# Side-chain swaps in a minibinder against a Sulfolobaceae hydrogenase maturation factor

The target was a hydrogenase maturation factor from Sulfolobaceae, possibly a single domain of it.

Target sequence: MCISFPAKVVSVQEFIVFVDYGNNVIEPVISNVDDLKPGDYVVVSYGMIMEKITEEEYNEMVRYSQELAQVLNHE

Starting binder: HGPSVRDVIQISEDLLRDNPDLPRMIRDMLRRAIQASEYLAEQPPSEEIRRIKRVVLRHVLPFIIDVRAYIAQ

None of these binders was made or assayed, so every structure and every effect on binding is a prediction.

## F63K

Making F63K in the starting binder sent predicted binding sharply down. Binder Phe63, on helix 3, had rested against target Tyr46 and Met48, and with lysine there the binder could no longer be placed reliably on the target. An aromatic ring and a methionine make a greasy surface, which probably offered a charged amine little in return for the water it would lose. The starting design remained the parent.

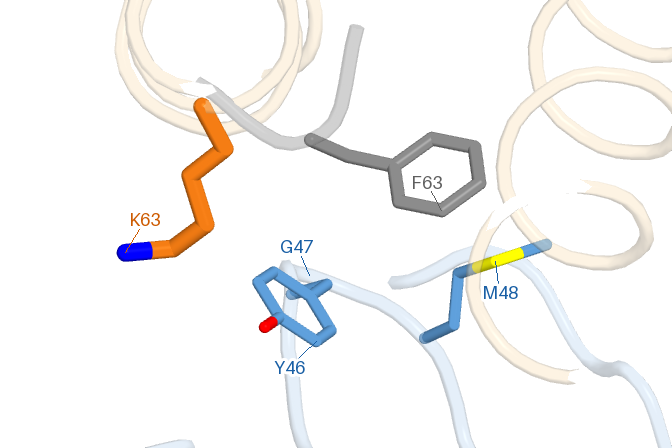
F63K beside target Tyr46, Gly47 and Met48, with the old side chain in gray, the new one in orange and target residues in blue. These views use one predicted model apiece and draw its polar contacts as dashes; the text follows the consensus of the predictions, so the two can differ.

## R32K and L40R

The complex bearing R32K and L40R, both on helix 2, was predicted to be far looser than the parent's. Binder Arg32 had hydrogen-bonded to the backbone of target Ser31, touched Asn32 and formed a salt bridge with Asp34, while binder Leu40 had leaned on target Ile16.

The mutant gave no trustworthy binding arrangement. Lysine keeps arginine's charge but has less reach, and the new Arg40 put a charge where a hydrophobic contact had been. Either could have been responsible, and neither was kept.

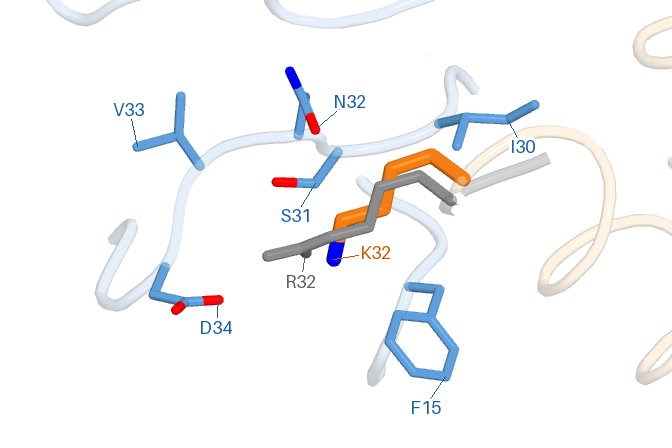
R32K near target Ser31, Asn32 and Asp34.

## R51D

R51D came out as probably a better binder. Neither arginine nor aspartate at this helix 3 position held a steady contact with the target, so the contacts do not explain the gain. One possibility is that removing a positive charge eased repulsion in a stretch of the binder rich in arginine and lysine. This mutant became the parent.

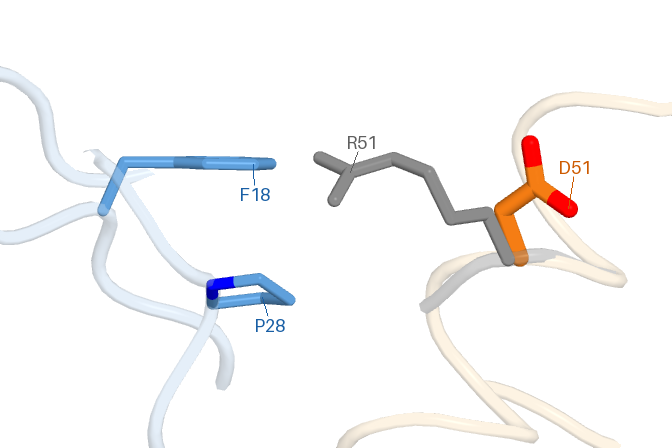
R51D with target Phe18 and Pro28.

## H59Y

What H59Y did to predicted binding was reduce it. Binder His59, on helix 3, lay against target Tyr46 and Gly47. Tyrosine preserved those contacts and added a hydrogen bond to target Glu27. The larger ring may have fitted this loop less comfortably, and a hydrogen bond to a well-hydrated carboxylate often earns little. The parent kept His59.

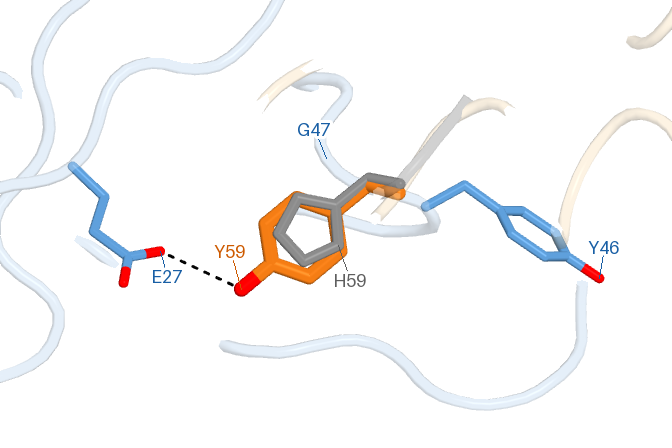
H59Y with target Glu27, Tyr46 and Gly47.

## D51Y and P62V

With D51Y and P62V in helix 3, predicted binding stayed put. Binder Tyr51 reached target Pro28, which the aspartate had not steadily touched, and binder Val62 settled against target Tyr46, which the proline had only grazed. The added packing brought no net benefit, although the pair alone could not show whether both swaps were neutral or one offset the other. The parent was unchanged.

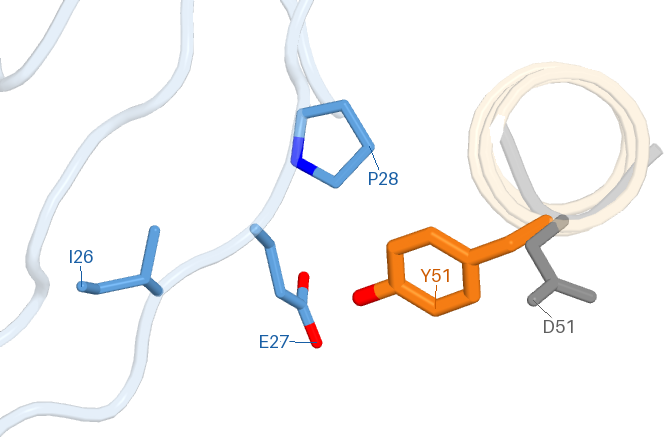
D51Y alongside target Ile26, Glu27 and Pro28.

## Y39M and I52F

The modelled complex with Y39M and I52F was much looser than with the parent. On helix 2, binder Tyr39 had spread across target Glu14, Phe15 and Ile16, whereas methionine reached only Phe15. On helix 3, binder Ile52 had nestled among target Ile16, Phe18 and Pro28, whereas phenylalanine met Gln13 and Ile16.

The disturbance spread. Binder Arg32 lost its bonds to target Ser31 and Asp34, and binder Gln35 left target Phe15. New contacts, from binder Ile26 to target Met1 and from binder His59 to the backbone of target Pro28, did not compensate. Losing a broad ring at one site and adding bulk at another may have shifted the binder's seating. Both swaps were dropped.

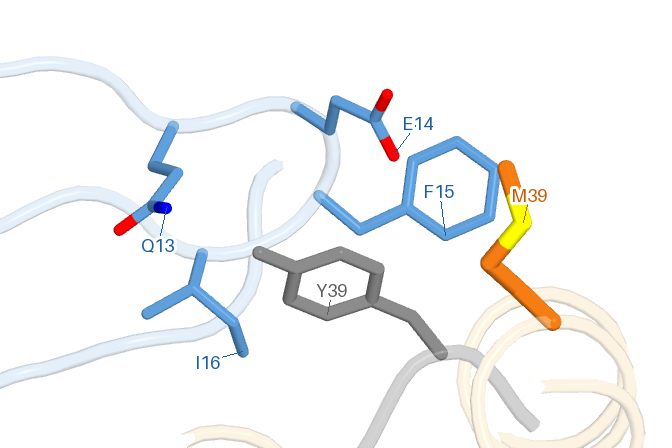
Y39M against target Gln13, Glu14, Phe15 and Ile16.

## E38R and H59Q

The pair E38R and H59Q was predicted to give a worse binder. Binder position 38, on helix 2, had no lasting target contact before or after. Binder Gln59 still touched target Tyr46 and Gly47, but binder Arg32 lost its hydrogen bond to the target Ser31 backbone. A flexible amide may be a poor substitute for histidine's compact ring, though the charge reversal at 38 could also have mattered. Neither swap went forward.

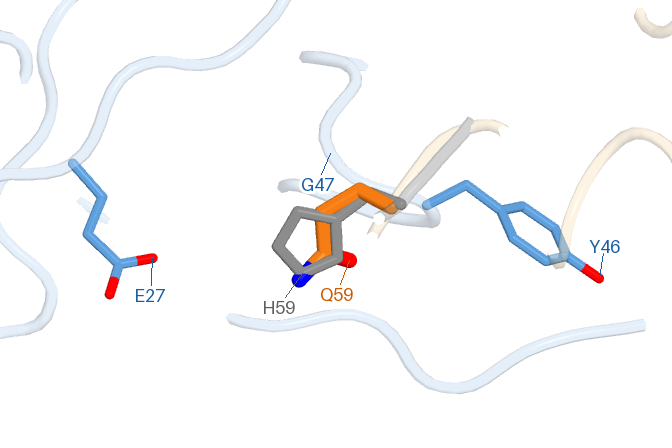
H59Q with target Glu27, Tyr46 and Gly47.

## D51Y

On its own, D51Y did essentially nothing to computed binding. Binder Tyr51 again met target Pro28. Since tyrosine and aspartate fared alike, the earlier gain at this position probably owed more to removing arginine than to installing an acid. The result also suggested that P62V had been roughly neutral in the double mutant. Asp51 stayed.

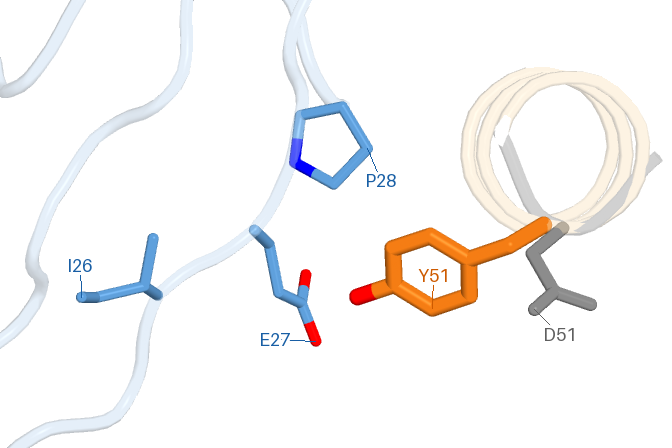
D51Y next to target Ile26, Glu27 and Pro28.

## M25V and Y39N

When M25V and Y39N were made in helix 2, predicted binding fell steeply. Binder Met25 had lain against target Met50, which the shorter valine scarcely reached. Binder Asn39 held on to target Phe15 but gave up Glu14 and Ile16, and binder Leu40 lost target Ile16 as well. Both replacements for Tyr39 had thus covered less of the target, which hinted that the ring mattered, though each came with a second swap. The parent stood.

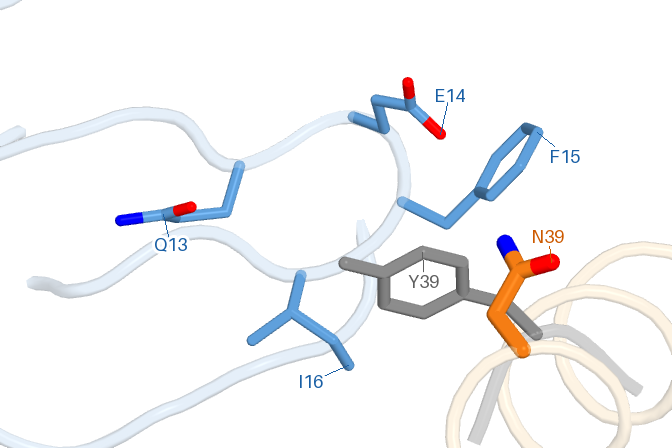
Y39N facing target Gln13, Glu14, Phe15 and Ile16.

## F63L

The complex carrying F63L was expected to be looser than the parent's. Binder Leu63 retained the contact with target Tyr46 but lost Met48. The penalty was milder than lysine's had been, suggesting that hydrophobicity did part of the job and that the phenyl ring's breadth was needed to span both target residues. Phe63 was retained.

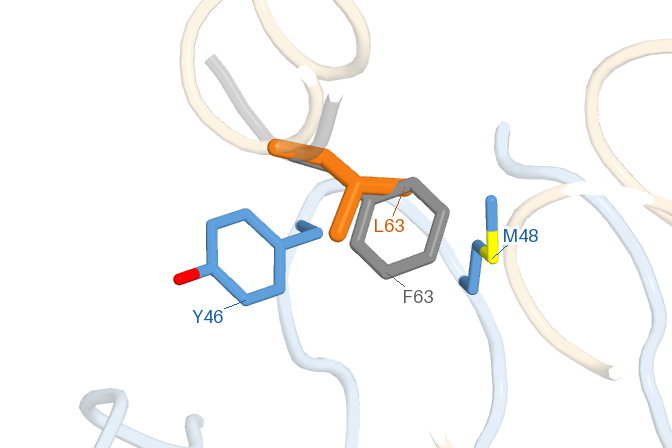
F63L with target Tyr46 and Met48.

## A33Y and F63S

A33Y with F63S was, by prediction, a far worse binder. On helix 2, binder Ala33 had only brushed target Ile30 and Met48. Tyrosine there pressed against Ile30 and hydrogen-bonded to the backbone of target Tyr46. Binder Ser63 kept target Tyr46 but lost Met48.

Elsewhere, binder Arg32 traded its bond to target Ser31 for contact with Met48, binder Met29 left target Met50, and binder His59 left target Tyr46. The tyrosine may have wedged its neighbors aside while serine stripped away hydrophobic cover, but their shares could not be separated. Both were discarded.

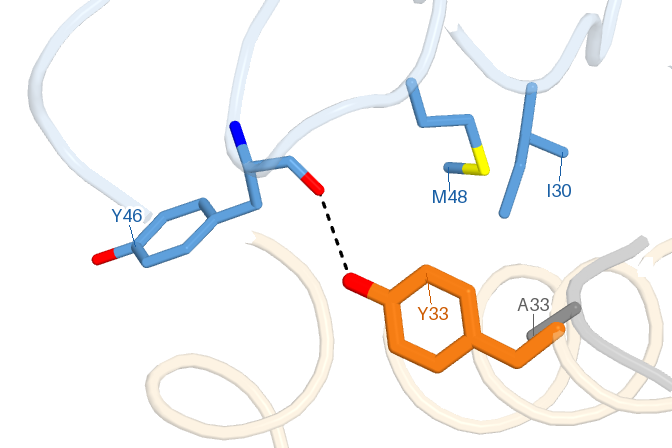
A33Y among target Ile30, Tyr46 and Met48.

## V55L

The effect of V55L was a large reduction in predicted binding. Both side chains at this helix 3 position touched target Pro28, and the only contact lost was the hydrogen bond from binder Arg32 to the target Ser31 backbone. That hardly explains so big a drop. Leucine extends farther than valine, so it may have propped the helix away from the rigid proline. The parent kept Val55.

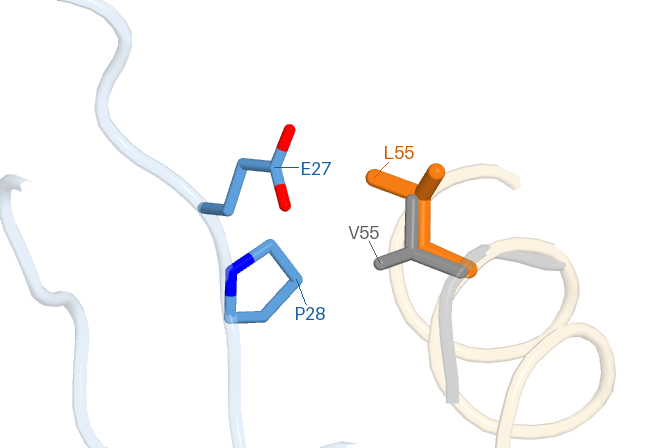
V55L beside target Glu27 and Pro28.

## R32L and P62V

Putting R32L and P62V into the binder sent predicted binding far up. Binder Leu32 gave up arginine's hydrogen bond to target Ser31 and salt bridge with Asp34, and instead fitted against target Ile30, Ser31, Asn32 and Met48. Binder Gln35 gained a hydrogen bond to target Asn32, and binder Val62 again lay against target Tyr46.

Because P62V had looked neutral earlier, R32L was the likelier driver, although it was never tried alone. Covering target Ile30 and Met48 with a hydrophobic side chain was plausibly worth more than polar bonds that compete with water. Both swaps joined R51D in the new parent.

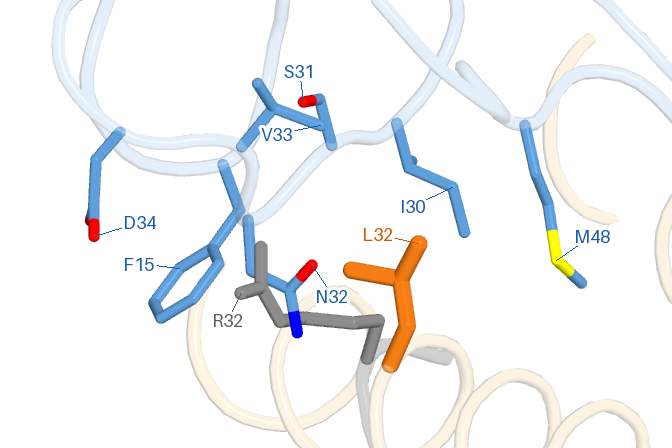
R32L with target Ile30, Ser31, Asn32, Asp34 and Met48.

## Q35T

The complex with Q35T was predicted to be about as tight as the parent's. On helix 2, binder Thr35 maintained the contact with target Phe15 but lost the hydrogen bond to Asn32. That bond therefore seemed dispensable, and an unlikely source of the preceding gain. Gln35 stayed in the parent.

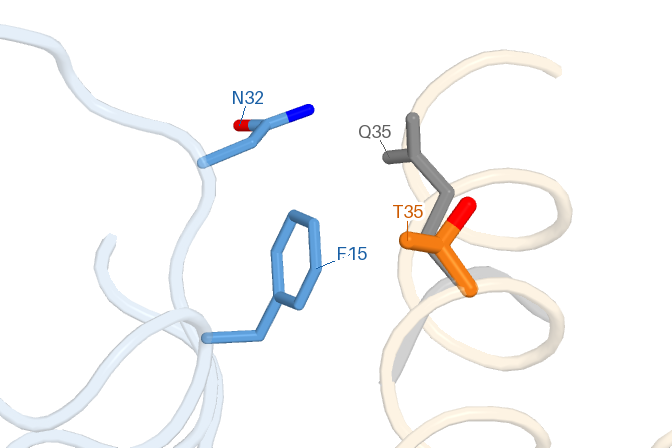
Q35T with target Phe15 and Asn32.

## L40Y

L40Y was modelled as a worse binder. Binder Leu40 had touched only target Ile16, while tyrosine contacted Phe15 and Ile16 and hydrogen-bonded to the target backbone at Gln13 and Phe15. Binder Met25 also gained target Cys2, and binder His59 bonded to the target Pro28 backbone.

However, binder Ala36 moved from target Ile30 to Phe15, binder Tyr39 lost target Ile16, and binder Ile52 lost target Phe18. The bigger ring apparently bought its new contacts at the expense of hydrophobic packing on the target's strands. Leu40 was kept.

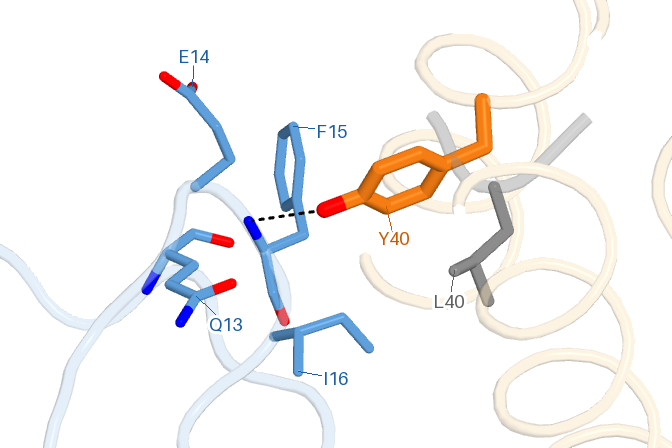
L40Y near target Gln13, Glu14, Phe15 and Ile16.

## L32R and D66E

What L32R and D66E did together was greatly reduce predicted binding. Binder Arg32 recovered its bonds to target Ser31 and Asp34 but surrendered Ile30 and Met48. On helix 3, binder Glu66 still touched target Tyr46, without the hydrogen bond that the shorter aspartate had made. Binder Gln35 lost its bond to target Asn32, and binder Ile52 and His59 came off target Ile16 and Tyr46, respectively. This fitted a preference for leucine at 32, though D66E may have added to the damage. Neither swap was kept.

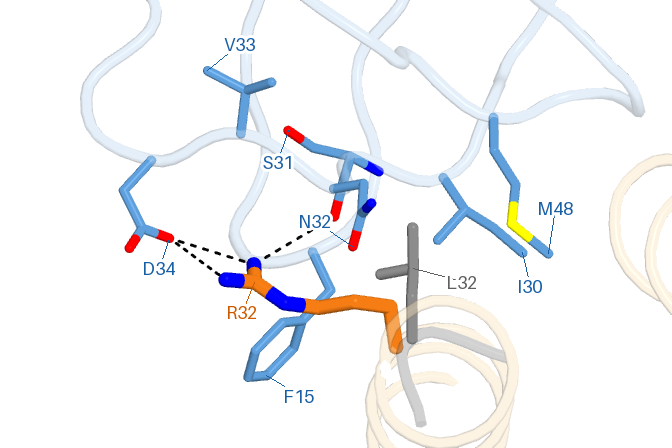
L32R with target Ile30, Ser31, Asn32, Asp34 and Met48.

## The design with R32L, R51D and P62V

The best design overall carried R32L, R51D and P62V. It was predicted to bind far better than the start, with a confidently modelled interface.

Final binder: HGPSVRDVIQISEDLLRDNPDLPRMIRDMLRLAIQASEYLAEQPPSEEIRDIKRVVLRHVLVFIIDVRAYIAQ

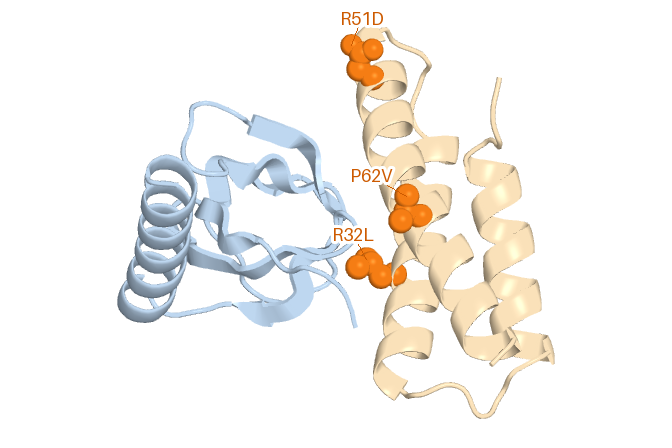
The whole final complex, with the target in pale blue, the binder in pale orange and the side chains from R32L, R51D and P62V as orange spheres.

## What this target wants from a binder

The predictions favored closely fitted hydrophobic cover over target Ile16, Phe18, Pro28, Ile30, Met48 and Met50 in the strands, and over Phe15 and Tyr46 in the loops.

On binder helix 2, that meant Met29, leucine rather than arginine at 32, a small Ala36, a broad aromatic Tyr39 and an aliphatic Leu40. On helix 3, it meant compact, branched side chains at Ile52, Val55 and Val56, followed by His59, Phe63 and the hydrogen-bonding Asp66 around target Tyr46. Single swaps directly supported binder Leu40, Val55, His59 and Phe63, while the other preferences rested on paired swaps or on contacts alone. The binder had more freedom at 35 (glutamine or threonine), 51 (aspartate or tyrosine) and 62 (proline or valine).

The predictions argued against a charged or smaller residue at binder position 63, extra bulk at 40, 55 or 59, and arginine at 51. They also gave no reason to trade existing hydrophobic packing for additional hydrogen bonds.